Client: How does a binder grip a surface crowded with carboxylates, where hydrophobic side chains and exposed backbone lie among the charges? My target is an HNH domain-containing protein from a Bacteroidota bacterium.

Target sequence: MKENDFLCPQCRGQLKPNNKIIFSVKTKDGSVGLMLLSPHLGEYSVVKHKSFKLIDGEHLEVYCPICHENLGDQHEHKDLAKVLMINGEDKEYEIVFSLIVGQKCTYKVLGEDVEPFGEDADEYFNFWGEAPAY

Starting nanobody: QVQLQESGGGLVQPGGSLRLSCAASGSLSRSNLRGWYRQTPGNQRELVATISSGGTADYADSLKGRFTISRENAENTVYLQMNSLKPEDTAIYYCKYKTLSRYRPAIEYWGQGTQVTVSS

Backbone model:
Amino acid sequence: MKENDFLCPQCRGQLKPNNKIIFSVKTKDGSVGLMLLSPHLGEYSVVKHKSFKLIDGEHLEVYCPICHENLGDQHEHKDLAKVLMINGEDKEYEIVFSLIVGQKCTYKVLGEDVEPFGEDADEYFNFWGEAPAY
Amino acid sequence: QVQLQESGGGLVQPGGSLRLSCAASGSLSRSNLRGWYRQTPGNQRELVATISSGGTADYADSLKGRFTISRENAENTVYLQMNSLKPEDTAIYYCKYKTLSRYRPAIEYWGQGTQVTVSS
Repeated sequence: MKENDFLCPQCRGQLKPNNKIIFSVKTKDGSVGLMLLSPHLGEYSVVKHKSFKLIDGEHLEVYCPICHENLGDQHEHKDLAKVLMINGEDKEYEIVFSLIVGQKCTYKVLGEDVEPFGEDADEYFNFWGEAPAY
Repeated sequence: QVQLQESGGGLVQPGGSLRLSCAASGSLSRSNLRGWYRQTPGNQRELVATISSGGTADYADSLKGRFTISRENAENTVYLQMNSLKPEDTAIYYCKYKTLSRYRPAIEYWGQGTQVTVSS
């Protein structure tokens, strides 16, 4: 059976070469590092080097490690980013996730249908160009 | 338009159990996020649990292990099973129905609330 693939929406490079999705990340203070995330939607474990510190509540810049596209620019909402996912049935989804450290929300999108994940999934509405309700 | 009907609240002794129900009717959305929130006097509503139309459940960290959210699609009803109840669980419990769509604004619907009182 095919596992899920994760792609950059700009270059379509594979972001999950093994068991982890890889992003290049920049913090507010300008620190840079790699973040390795679970490919399982609704799991929010993070693997990174111990010297790379993340502060809860901070807005991150998240980049494709291949083409360097800012993944926040791939979504209309300022606090959300987007990648693509191809499941084992070759269906292509948009995966929308939070740029806010510690915020546990992910949205699997196909056409008009939205499947939310995470305990913070009620934080966002009107994904497409509208400001969040707070 | 979505209408919500809550039931199952009441008075219970510490250590007891209750099961809350929230039936939805009307023009239901295909994608939605439903859940339970609770509120004590003088405080903001706090998340208890959510469940998506796809069946994914999530819980507030402090309540994991004691409360279980589930849904019955045939009756469009969401349940909150509350076990090992403590006096601090005393609150008004509200069910919530949030429509989800990629292109349409979300609309939130709330129940009227049901009182849960945990007292000896």

Consultant: Burying those polar groups strips away water, so they need new partners. Every structure and binding effect here comes from computation, not measurement. Each mutant is compared with the reference, the best design so far. Numbering is sequential along each chain and follows no antibody scheme.

Client: What does R to E at position 102, in the binder's CDR3, do?

Consultant: Predicted affinity is far lower. R102 forms a salt bridge with target E94, lies against V109, E112 and W128, and pairs its backbone with that of E112. The mutant has no reliable pose, probably because glutamate turns attraction into repulsion.

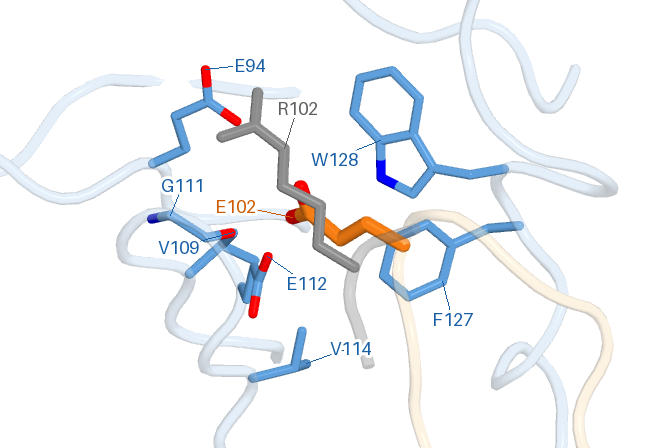
R to E at position 102, with the old side chain gray, the new one orange, and target residues including E94, E112 and W128 blue. Here and below, any dashes link polar atoms that lie close in one sampled model; the description keeps to bonds found in a majority of the models.

Client: And S to L at position 31, in CDR1?

Consultant: Expect a much weaker binder. S31 sits against target V114 and hydrogen-bonds to its backbone. Leucine lacks the hydroxyl and may be too bulky; no convincing complex emerges.

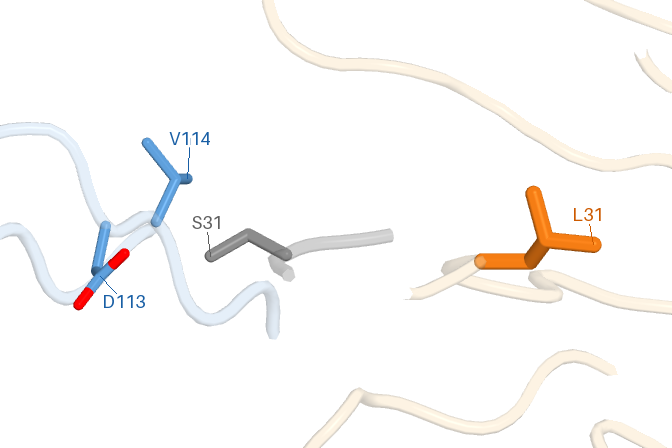
S to L at position 31, overlaid on the reference pose beside target D113 and V114.

Client: What about D to Q at position 58, in CDR2, with R to W at position 102?

Consultant: The pair is far inferior by the score. D58 touches target G118 and E119 and hydrogen-bonds to the G118 backbone, while R102 supplies a salt bridge that tryptophan cannot. The mutant's placement is uncertain, and neither mutation can be blamed alone.

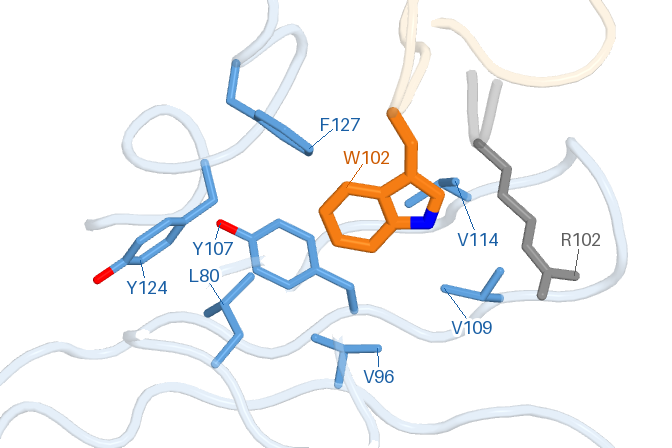
R to W at position 102, with target residues including V96, Y107, V109 and F127.

Client: How does D to I at position 58 fare?

Consultant: Predicted affinity is higher, and this becomes the reference. Isoleucine gives up the hydrogen bond but still touches target G118 and E119. Removing a negative charge beside E119 plausibly outweighs that loss. Binder A106 also shifts its backbone hydrogen bond from target N126 to F125.

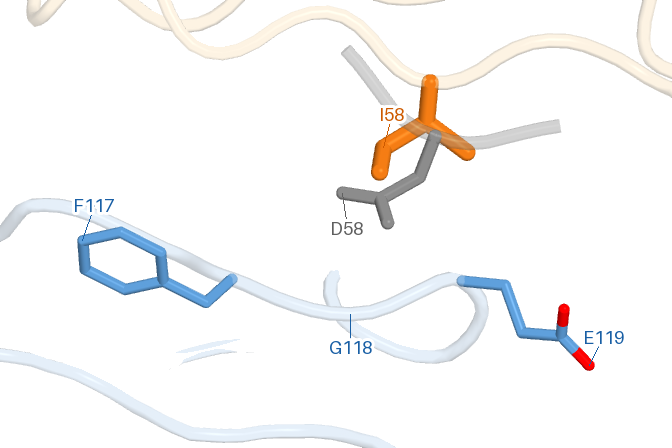
D to I at position 58, beside target F117, G118 and E119.

Client: What follows from R to Y at position 102?

Consultant: It is superior by the score and is carried forward with I58. In the reference, arginine bridges to target E76 and E94. Tyrosine surrenders those bridges, keeps the contacts with V109, E112 and W128, and adds a hydrogen bond to H75 and packing against V96 and F127. A ring with a polar tip seems to suit this partly hydrophobic patch. Elsewhere, binder S101 gains packing against target E112, while binder L100 leaves target V114.

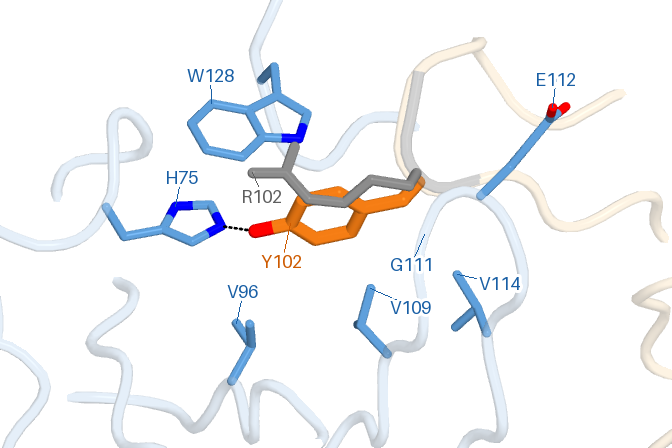
R to Y at position 102, among target residues including H75, V96, V109 and W128.

Client: And S to D at position 31?

Consultant: Predicted affinity is much lower. Serine's hydroxyl can donate a hydrogen bond to the target's V114 backbone, whereas aspartate cannot, and its charge may repel target D113. No dependable pose is found.

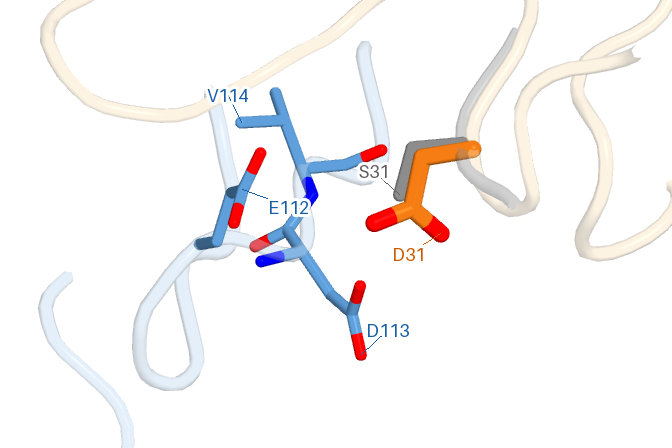
S to D at position 31, overlaid on the reference pose near target E112, D113 and V114.

Client: What about E to Q at position 108, in CDR3?

Consultant: It is about level by the score, so the reference keeps E108. Both side chains rest against target F125. Glutamine removes a like charge near target D122, but that repulsion apparently costs little.

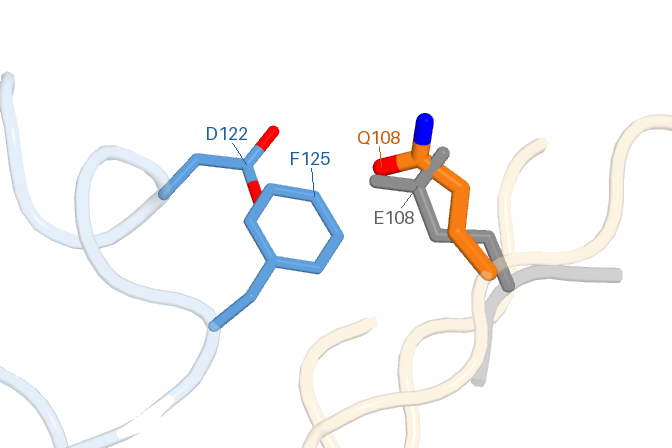
E to Q at position 108, beside target D122 and F125.

Client: How about Y to M at position 102?

Consultant: This mutant is expected to be a far weaker binder. Methionine offers neither the hydroxyl for target H75 nor a ring to set against V109, F127 and W128, and the complex is uncertain. Hydrophobicity alone seems insufficient.

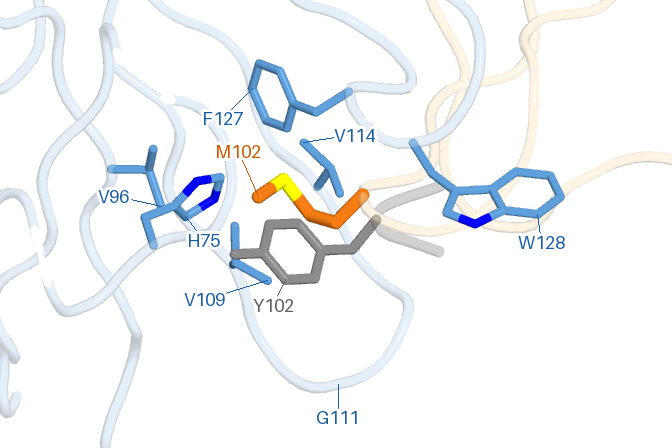
Y to M at position 102, with target residues including H75, V109, F127 and W128.

Client: Take Y to R at position 103 with R to N at position 104, both in CDR3.

Consultant: Together they are far inferior by the score. Y103 lies against target E112 and W128; R103 keeps E112, adding a hydrogen bond through its own backbone, but loses W128. R104's salt bridge to E112 disappears, as N104 only grazes the target. Other contacts rearrange, and binder K98 loses its bond to the target's Y124 backbone. The missing bridge may matter, but the mutations are not tested separately.

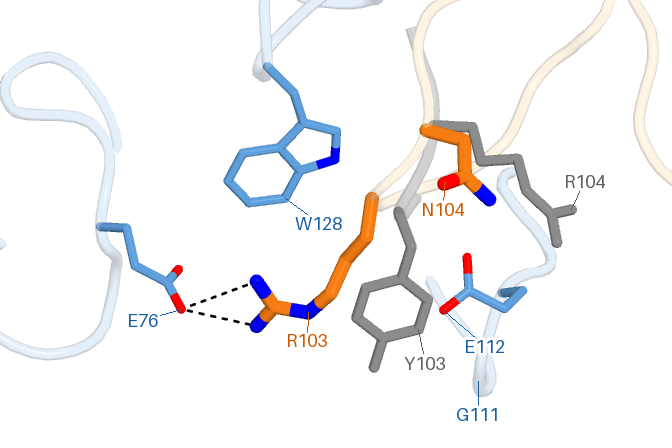
Y to R at position 103 and R to N at position 104, near target E76, G111, E112 and W128.

Client: What does S to R at position 31 give?

Consultant: Far lower predicted affinity. Serine's close contact with target V114 gives way to an uncertain pose, despite the acids nearby. With leucine, aspartate and arginine all disfavored, small size and a hydroxyl probably matter more here than charge.

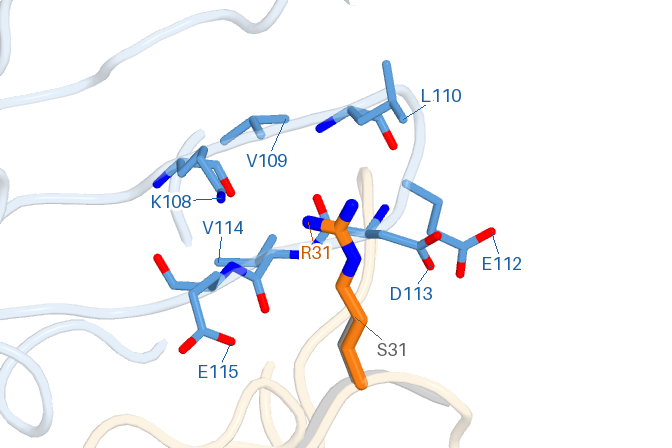
S to R at position 31, overlaid on the reference pose near target residues including D113, V114 and E115.

Client: And R to F at position 30, in CDR1?

Consultant: A much weaker binder is expected. R30 lies against target D113 and forms a salt bridge with it. Phenylalanine cannot pair with that charge, which may explain why no clear binding mode appears.

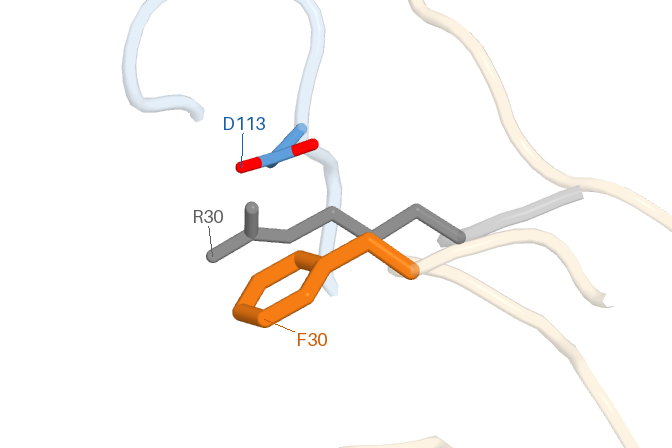
R to F at position 30, beside target D113.

Client: What happens with S to G at position 101, in CDR3?

Consultant: By the score, it is far inferior. S101 touches and hydrogen-bonds to target E112. Glycine removes the hydroxyl and may loosen the loop; the mutant cannot be placed reliably.

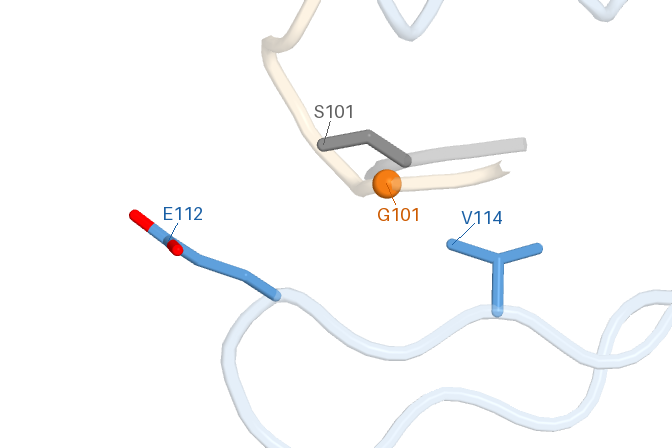
S to G at position 101, near target E112 and V114.

Client: Consider I to Y at position 58 with K to R at position 98, in CDR3.

Consultant: Predicted affinity is higher, and both join the reference. Y58 keeps isoleucine's contacts with target G118 and E119, adds F117, and restores the G118 backbone hydrogen bond without a negative charge. R98 retains lysine's bonds to the target's D122 and Y124 backbone, exchanging the D122 salt bridge for packing against D122 and F125. Binder L33 also gains target A121. Broader packing may explain the gain, though neither mutation can claim it alone.

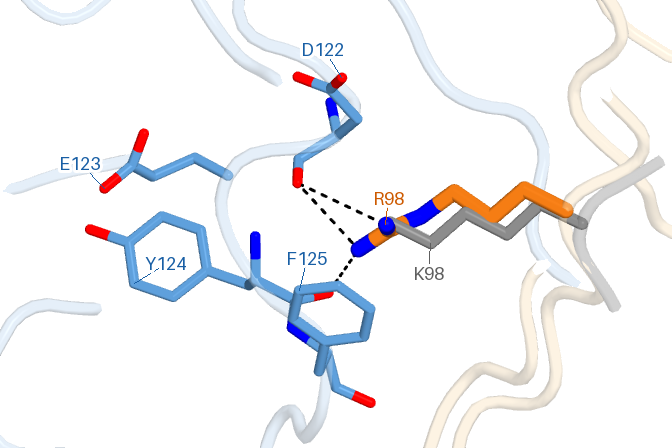
K to R at position 98, beside target D122, E123, Y124 and F125.

Client: What about L to R at position 33, in CDR1, with L to F at position 100, in CDR3?

Consultant: That combination is expected to bind far more weakly. L33 rests against target A121 and D122, and L100 against target P116. Larger side chains might crowd these spots, but there is no trustworthy pose to confirm it.

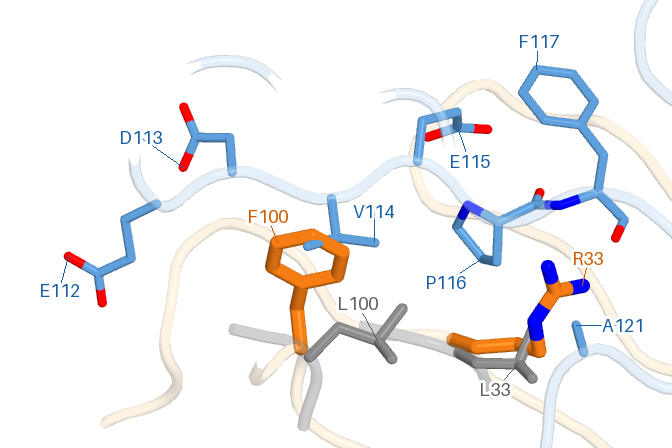
L to R at position 33 and L to F at position 100, overlaid on the reference pose near target residues including P116 and A121.

Client: And N to Y at position 32 with L to R at position 33, both in CDR1?

Consultant: Predicted affinity is much lower. N32 has no persistent target contact, L33 meets target A121 and D122, and the mutant's placement is unresolved. Both pairs containing R33 fare poorly, which casts suspicion on it without isolating it.

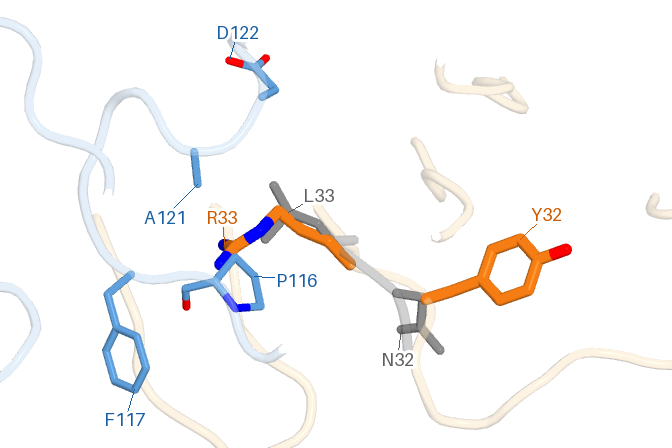
N to Y at position 32 and L to R at position 33, overlaid on the reference pose near target P116, F117, A121 and D122.

Client: Where does that leave the design?

Consultant: The best overall carries Y58, R98 and Y102. Its predicted affinity is far higher than the starting nanobody's, and its interface is modelled with confidence.

Final sequence: QVQLQESGGGLVQPGGSLRLSCAASGSLSRSNLRGWYRQTPGNQRELVATISSGGTAYYADSLKGRFTISRENAENTVYLQMNSLKPEDTAIYYCKYRTLSYYRPAIEYWGQGTQVTVSS

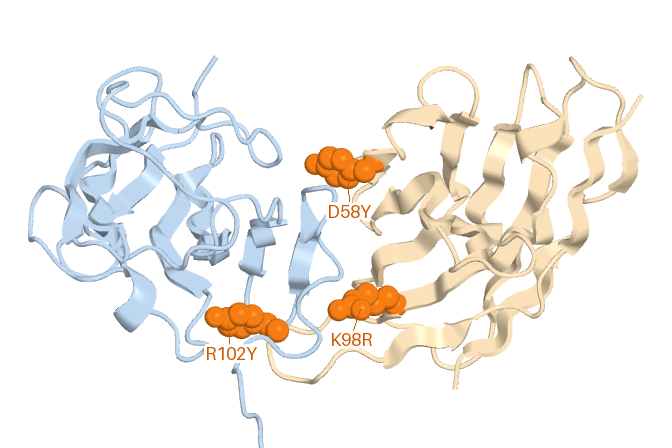
The final complex, with the target pale blue, the binder pale orange, and side chains that differ from the start as orange spheres.

Client: What does this target want from a binder?

Consultant: The predictions favor side chains that both pack and hydrogen-bond: Y102 against target H75, V109 and F127, and, as a pair, Y58 along target F117 to E119 with R98 at the target's D122 and Y124 backbone. They favor keeping binder R30, K96 and R104 opposite target D113, D122 and E112, respectively, although K96 is untested. Small hydroxyl side chains suit positions 31 and 101, and the leucines at 33 and 100 appear worth retaining.

They disfavor acid at 31, 58 or 102, bulk at 31, methionine at 102 and possibly arginine at 33. Even on this acidic surface, positive charge seems to help only where the side chain fits.